# Mutating an Antibody Fv against a Pseudomonas Histidine Kinase

Target, a histidine kinase from Pseudomonas (possibly one domain of it): MSRNNIQQLQGTEAWYSLLQDRAALLANPGAHHSVLITEARKLYSGNTIDRDELSDMLEQADGALSYAVEALLDGHESD

Starting antibody Fv, heavy chain (HC) and light chain (LC), each numbered sequentially from its first residue: VH: QVKLVQSGAEVKKPGASVKVSCKASGYPFRSQLFAWVRQAPGQGLEWIGEILIYLNQTNYAQKFQGRATMTADTSTSTVYMELSSLRSEDTAVYYCARVGSSLAYLGVWGQGTTVTVSS VL: DIQMTQSPSSLSASVGDRVTITCQASQDIDRLLNWYQQKPGKAPKLLIYYAELLQSGVPSRFSGSGSGTDYTFTISSLQPEDIATYYCQQSYSDSRTFGGGTKVEIK

Folding the sequences together gives this model.
Amino acid sequence: MSRNNIQQLQGTEAWYSLLQDRAALLANPGAHHSVLITEARKLYSGNTIDRDELSDMLEQADGALSYAVEALLDGHESD
Amino acid sequence: QVKLVQSGAEVKKPGASVKVSCKASGYPFRSQLFAWVRQAPGQGLEWIGEILIYLNQTNYAQKFQGRATMTADTSTSTVYMELSSLRSEDTAVYYCARVGSSLAYLGVWGQGTTVTVSS
Amino acid sequence: DIQMTQSPSSLSASVGDRVTITCQASQDIDRLLNWYQQKPGKAPKLLIYYAELLQSGVPSRFSGSGSGTDYTFTISSLQPEDIATYYCQQSYSDSRTFGGGTKVEIK
């Protein structure tokens, strides 16, 4: 396995770790979403992921943002 | 599935204001970003601005700064765009659209609201 | 504002022809460019985002490419239902400007 293949696997794994970092997401949903989008674009530009994977990652990042916004606003609306 | 349903046609005189509504359904409303775009008869598309609901954060094209006001009502999942000091050149179809991801593409569009400004 | 110069303003082609539309931005927009189709009396419809990504349900005869300031939209084999006006839009800056549009007709 070439060094580039090892780096591709590590880059994708790192991105999914960012996606699943619930503490960072809830601390600042907009900023964390921005990081997810920026890092996914870097993986695409570097040919680590293809266009279908990028589309899936963008959808997952949007879902994470929606989850976090609803979680924080429901917490704020409780007495 | 997201649907955007807009208010009906409006006829206004110069100097008046118009407020167009856009009711969203099918997704959690509070995390969404919505844009407004208009199209004068026989002309191209013109971006007016956008609103990020949960932050109540708006961004307007320079041309509309000071005349356009975007608001939202989370209890009815409705976005509004108000345009003041109307002129005949404001005659157009006004569209709302849901903005997808940080790449800011307009993935779901309302049916449009015709605003006619005439004396 | 970033100016988007779209060419041509109109074109007429035969069914089966390859159609090419271009957009040039006044500055580098980092592939943050979208393409829309609008049929008369209808709202615009997103076809392509991020210069080259097809929206779900869009036929594969539609494609996009480009980087920097120069972007291209292609219909590989024009069909009768493709009669429409096509718009590019940059989403790089906070003011998301559209190109002037390209009206596509069948001969």

Everything below, structures and outcomes alike, is computed; no binding has been measured in an assay.

## HC: L to T at position 103

In the variant with L to T at HC position 103, the interaction with the target is predicted to be strengthened. This residue sits in CDR-H3. In the starting design, HC L103 packs against the target's L58, a contact between two greasy side chains. The shorter, more polar T103 only grazes L58. Its neighbor makes up the difference: HC S102 now packs on L58 and forms a backbone hydrogen bond to the target's D62. A plausible reading is that the smaller side chain at 103 leaves room for S102 to engage more closely. The mutation is carried forward, and this design becomes the current lead.

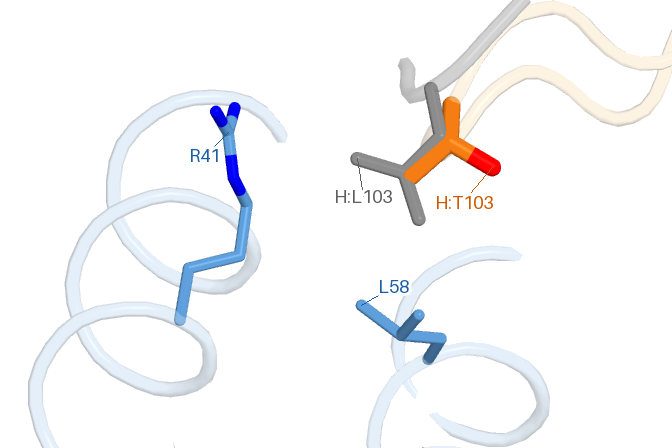
L to T at HC position 103, with the old side chain in gray, the new one in orange and the target's R41 and L58 in blue. These views use one predicted model apiece and draw its polar contacts as dashes; some don't hold up in repeat predictions, and the text doesn't count them.

## HC: S to W at position 31

The variant with S to W at HC position 31, judged against the target, shows a large predicted loss in affinity. In the current lead, HC S31 in CDR-H1 hydrogen-bonds to the target's S66 and packs on S66 and V69. W31 keeps that hydrogen bond and spreads its packing over D62, L65, S66 and V69. Nearby, HC S101 gains hydrogen bonds to the target's H33 and D62, while HC S102 loses its backbone hydrogen bond to D62. On paper this is a richer set of contacts, so the contacts alone do not explain so large a drop. One possible cause is bulk: the large ring of W may cost more to accommodate than its added packing returns. The lead keeps S31.

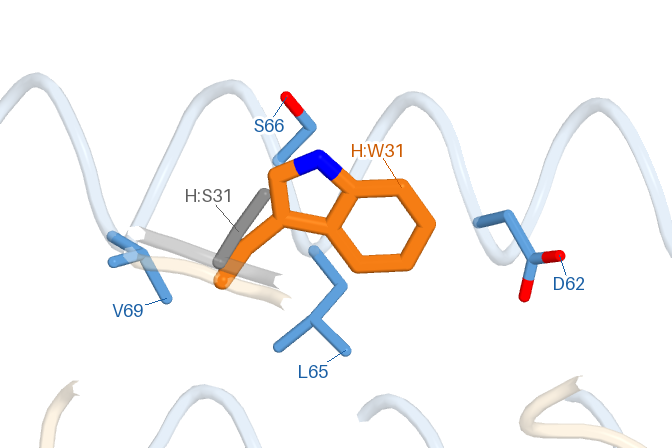
S to W at HC position 31, shown with the target's D62, L65, S66 and V69.

## HC: P to G at position 28

With P to G installed at HC position 28, the design is expected to prove an inferior binder. HC P28 also belongs to CDR-H1, and in the current lead it packs on the target's E70. G28 makes only slight contact with E70 and S66. The likely reason is simple: G has no side chain with which to cover the target's surface. The lead is unchanged and retains P28.

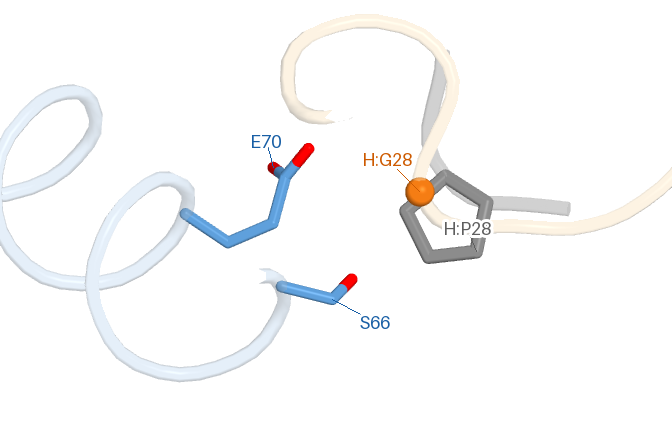
P to G at HC position 28, shown with the target's S66 and E70.

## LC: Y to R at position 49

For the variant with Y to R at LC position 49, predicted affinity decreases sharply relative to the current lead. LC Y49 is a framework residue, yet it touches the target directly through a hydrogen bond to S55. R49 gives that up and forms a salt bridge with the target's D74 instead, and the whole binder settles into a shifted pose. Two other light-chain contacts disappear: the hydrogen bond from LC R31 to the target's S45, and the backbone hydrogen bond from LC E52 to the target's R51. The new pairing of opposite charges is favorable in itself, but it probably does not repay what the shift disrupts. Y49 stays in the lead.

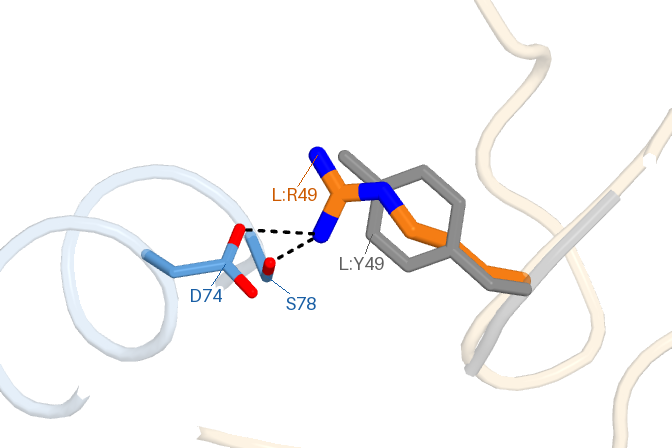
Y to R at LC position 49, with the old binder laid onto the new pose and the target's D74 and S78 drawn.

## HC: S to E at position 31, with LC: L to E at position 53

For the design that pairs S to E at HC position 31 with L to E at LC position 53, the predicted affinity flag points down, and by a wide margin. In the current lead, HC S31 makes its hydrogen bond to the target's S66 and packs on S66 and V69, while LC L53, in CDR-L2, packs on the target's R51 and L54. With both glutamates in place, the model cannot settle on a trustworthy arrangement, so no new contacts can be read from it. Charge may contribute, since E31 places a negative group near the target's acidic E70. The two mutations arrive together, so the loss cannot be assigned to either one. Neither is kept.

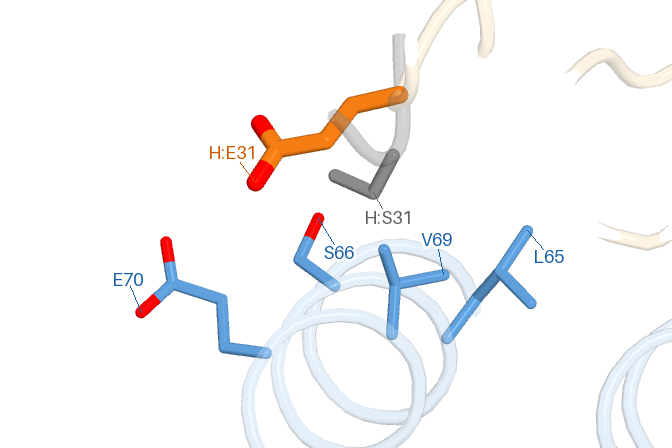
S to E at HC position 31, one of the two mutations in this design, shown with the target's L65, S66, V69 and E70.

## HC: S to H at position 101

In the variant with S to H at HC position 101, the interaction with the target is predicted to be strengthened. In the current lead, HC S101 in CDR-H3 makes only light contact with the target's H33, D62 and L65. H101 packs on L65. Elsewhere, LC R31 loses its hydrogen bond to the target's S45, a cost that the prediction evidently tolerates. The gain plausibly comes from size, because the larger aromatic ring of H can cover a leucine that S barely reaches. H101 is carried forward in a new current lead, which also holds T103.

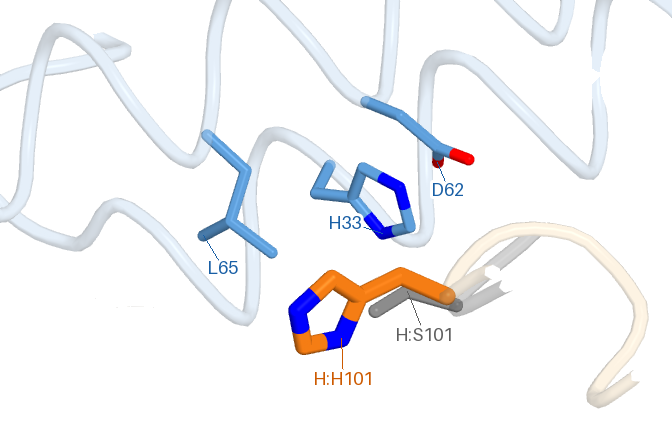
S to H at HC position 101, shown with the target's H33, D62 and L65.

## LC: Y to D at position 50

The variant with Y to D at LC position 50, judged against the target, shows a large predicted loss in affinity. LC Y50, in CDR-L2, does two jobs in the current lead: it hydrogen-bonds to the target's R41, and it packs on R41 and L54. D50 forms a salt bridge with R41 but no longer packs on either residue. The inference is that a small charged side chain satisfies R41 but cannot replace the broad aromatic surface that also covers L54. The lead keeps Y50.

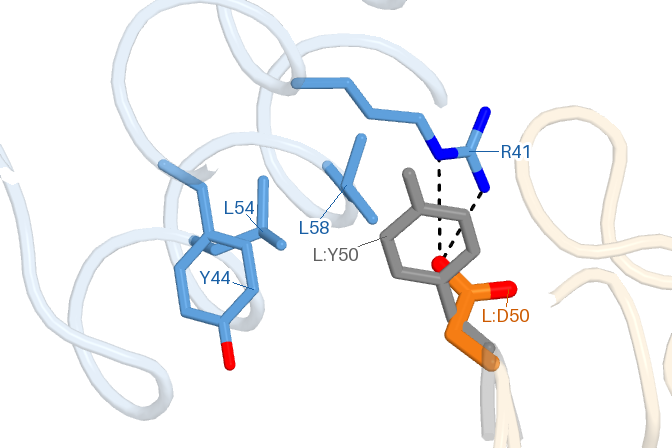
Y to D at LC position 50, shown with the target's R41, Y44, L54 and L58.

## HC: P to S at position 28, with LC: L to F at position 32

With P to S at HC position 28 and L to F at LC position 32 installed together, the design is expected to prove a superior binder. At HC position 28, P packs on the target's E70, whereas S28 only brushes E70 and S66. At LC position 32, in CDR-L1, L32 touches the target's R41 lightly, whereas F32 packs on it. The improved contact is therefore on the light chain, and the flat aromatic face of F is a reasonable partner for the long, charged side chain of R41. That remains an inference, since neither mutation is tested alone and the gain belongs to the pair. Both are carried forward in the new current lead.

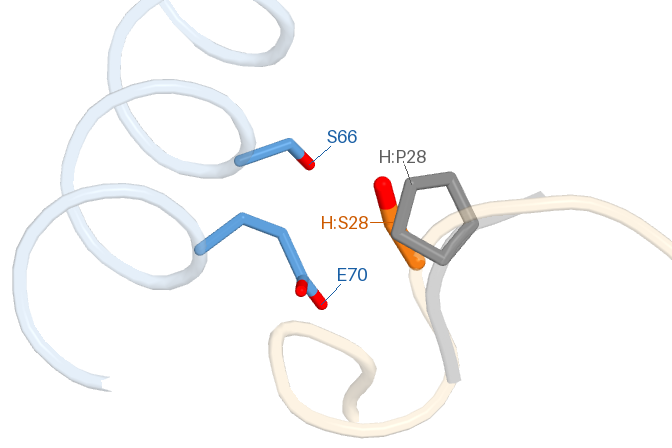
P to S at HC position 28, one of the two mutations in this design, shown with the target's S66 and E70.

## LC: Y to D at position 92

For the variant with Y to D at LC position 92, predicted affinity roughly matches the current lead. LC Y92 lies in CDR-L3 but has no steady contact with the target, and neither does D92. The hydrogen bond between LC R31 and the target's S45 returns, without a visible benefit. A residue this detached from the target probably has little direct influence on binding. The lead stays as it is, with Y92.

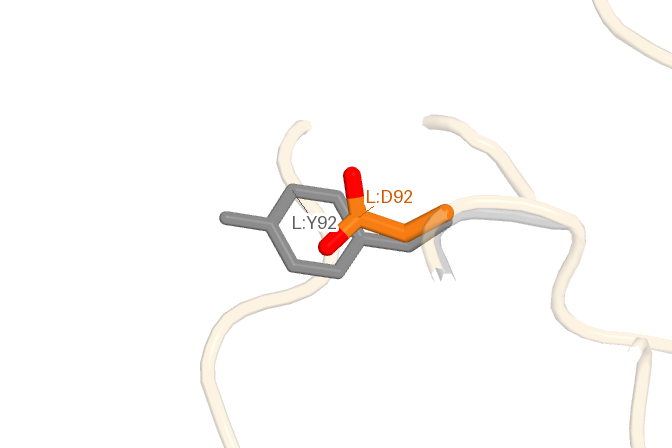
Y to D at LC position 92, where no target residue is close enough to be drawn.

## LC: R to K at position 31

For the variant with R to K at LC position 31, the predicted affinity flag stays essentially flat. In the current lead, LC R31 in CDR-L1 lightly touches the target's Y44 and S45; K31 lightly touches Y44 alone. On the other chain, HC R30 loses its salt bridge with the target's E77. The swap preserves the positive charge at a position with little contact to lose, which may be why so little changes. R31 remains in the lead.

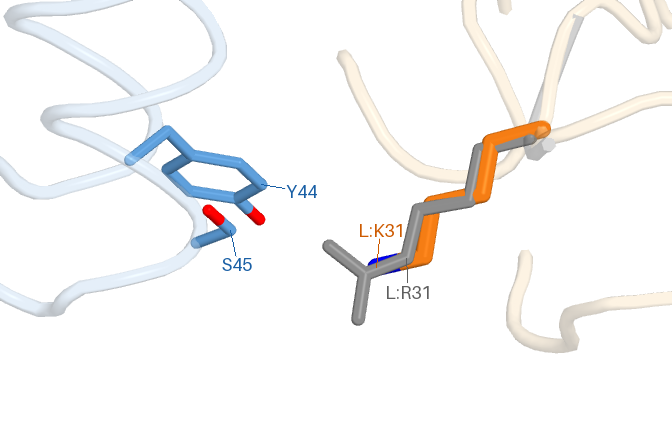
R to K at LC position 31, shown with the target's Y44 and S45.

## HC: G to A at position 107

In the variant with G to A at HC position 107, the interaction with the target is predicted to be preserved. Although this residue belongs to CDR-H3, neither G107 nor A107 has a steady contact with the target. Adding one methyl group away from the interface would be expected to matter little. The lead keeps G107.

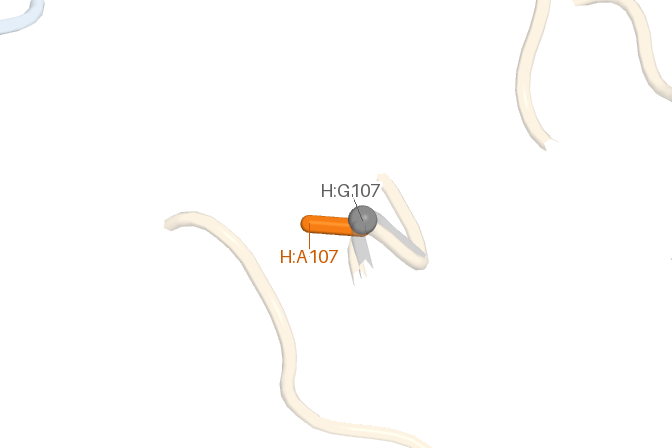
G to A at HC position 107, where no target residue is close enough to be drawn.

## HC: G to M at position 100, with LC: Y to D at position 92

The variant combining G to M at HC position 100 with Y to D at LC position 92, judged against the target, shows essentially no predicted change in affinity. HC G100, in CDR-H3, just touches the target's D62, and M100 does no more. LC D92 again lacks a steady contact, as in its earlier test alone. HC S102 gains a further hydrogen bond to D62, but the prediction does not reward it. M brings a long, greasy side chain, and an acidic neighbor such as D62 offers it little to pack against. Neither mutation is kept.

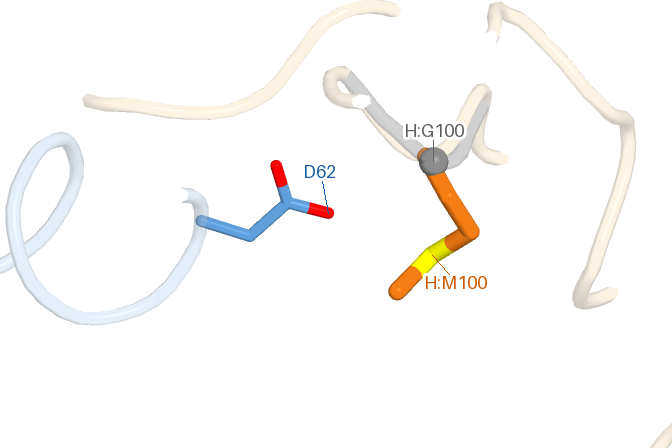
G to M at HC position 100, one of the two mutations in this design, shown with the target's D62.

## HC: S to P at position 102

With S to P installed at HC position 102, the design is expected to prove a far inferior binder. In the current lead, HC S102 is a busy CDR-H3 residue: it packs on the target's I37 and L58, and its backbone hydrogen-bonds to D62. For P102 the model gives no arrangement reliable enough to interpret. The probable difficulty is the rigid backbone of P, a poor match for a position that relies on a backbone hydrogen bond. S102 stays in the lead.

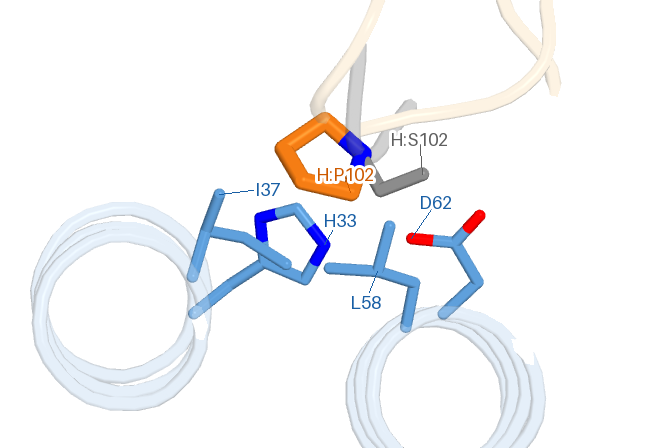
S to P at HC position 102, with the variant laid onto the earlier design's pose and the target's H33, I37, L58 and D62 drawn.

## HC: Q to M at position 32

For the variant with Q to M at HC position 32, predicted affinity roughly matches the current lead. HC Q32, in CDR-H1, only skims the target's S66, and M32 has no steady contact at all. Meanwhile HC S28 picks up a hydrogen bond to S66. The lost contact was slight and the new one is modest, which is consistent with a level result. The lead keeps Q32.

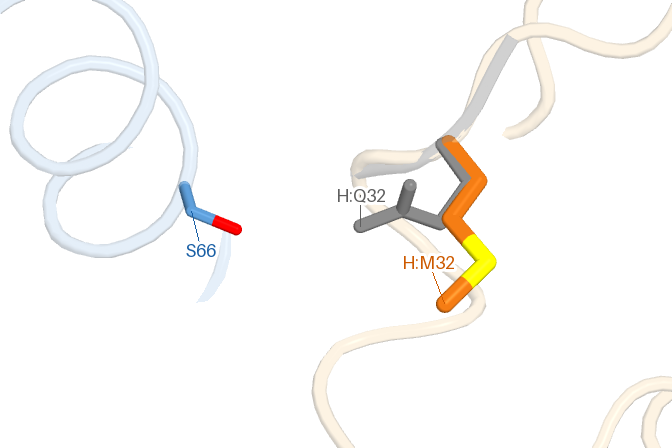
Q to M at HC position 32, shown with the target's S66.

## HC: S to R at position 102, with LC: Y to F at position 49

For the design that joins S to R at HC position 102 with Y to F at LC position 49, the predicted affinity flag points steeply down. In the current lead, HC S102 packs on the target's I37 and L58 and makes its backbone hydrogen bond to D62, while LC Y49 hydrogen-bonds to S55. The modelled pose of the double variant is too uncertain to show what replaces these contacts. F lacks the hydroxyl group of Y, so the side-chain hydrogen bond to S55 has no obvious substitute, and the long, charged R102 may add a problem of its own. The two effects cannot be separated. Neither mutation is carried forward.

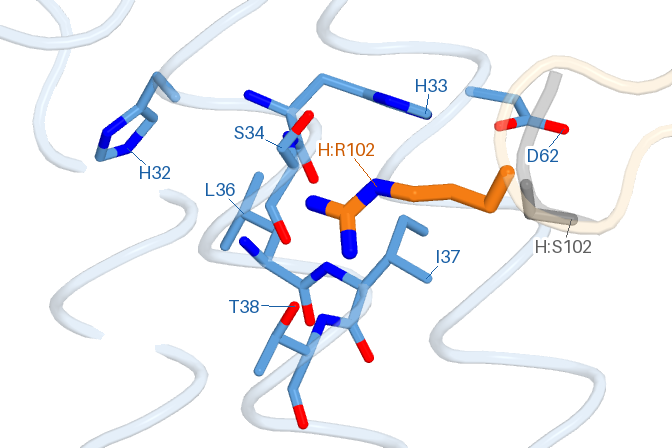
S to R at HC position 102, one of the two mutations in this design, laid onto the earlier design's pose with the target's H32, H33, S34, L36, I37, T38 and D62 drawn.

## The Final Design

The best design overall carries four mutations: P to S at position 28, S to H at position 101 and L to T at position 103 in HC, and L to F at position 32 in LC. Its predicted affinity is far better than that of the starting design, and its modelled interface is confident.

Final antibody Fv, HC and LC: VH: QVKLVQSGAEVKKPGASVKVSCKASGYSFRSQLFAWVRQAPGQGLEWIGEILIYLNQTNYAQKFQGRATMTADTSTSTVYMELSSLRSEDTAVYYCARVGHSTAYLGVWGQGTTVTVSS VL: DIQMTQSPSSLSASVGDRVTITCQASQDIDRFLNWYQQKPGKAPKLLIYYAELLQSGVPSRFSGSGSGTDYTFTISSLQPEDIATYYCQQSYSDSRTFGGGTKVEIK

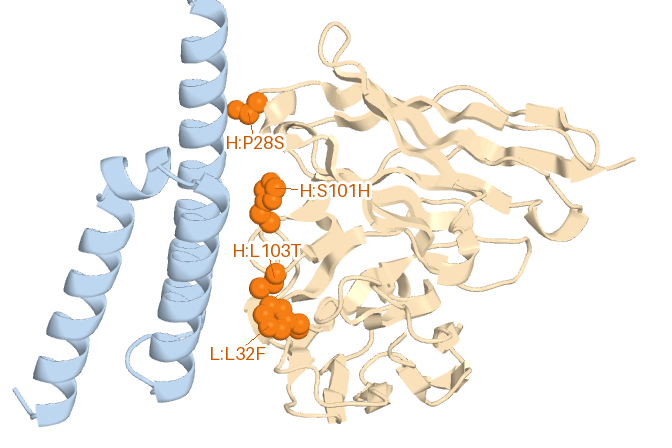
The whole final complex, with the target in pale blue, the binder in pale orange and the side chains that differ from the start as orange spheres.

## What This Target Wants from a Binder

The predictions favor a heavy chain that meets the target's acidic stretch with positive charge. HC R30 forms salt bridges with E70, D74 and E77 in the final model, though no mutation tests it directly. Beside it, position 31 favors a small polar residue: W is predicted to be far worse, and E fares badly in a design that also changes LC position 53. Position 28 is less settled. G is unfavorable alone, while S is accepted alongside LC F32.

In CDR-H3, the predictions favor a compact S at position 102, where it reaches I37, L58 and D62. P is strongly disfavored there, and R appears only in a poor double variant. An aromatic H at position 101 helps by covering L65, and a modest T at position 103 is preferred to L.

On the light chain, the predictions favor aromatic residues around R41. Y50 combines a hydrogen bond with packing, which a salt bridge from D does not replace, and F32 probably adds to the same surface. Y49 is best left alone: R is strongly disfavored, and F is tried only in combination. L53 packs on R51 and L54, and replacing it with E is risky, although that change is never isolated.

The main things to avoid are trading a well-packed residue for a lone charge and crowding a position that a small side chain already fills well. Changes at positions with little or no target contact, such as LC 92 and HC 107, are predicted to make little difference.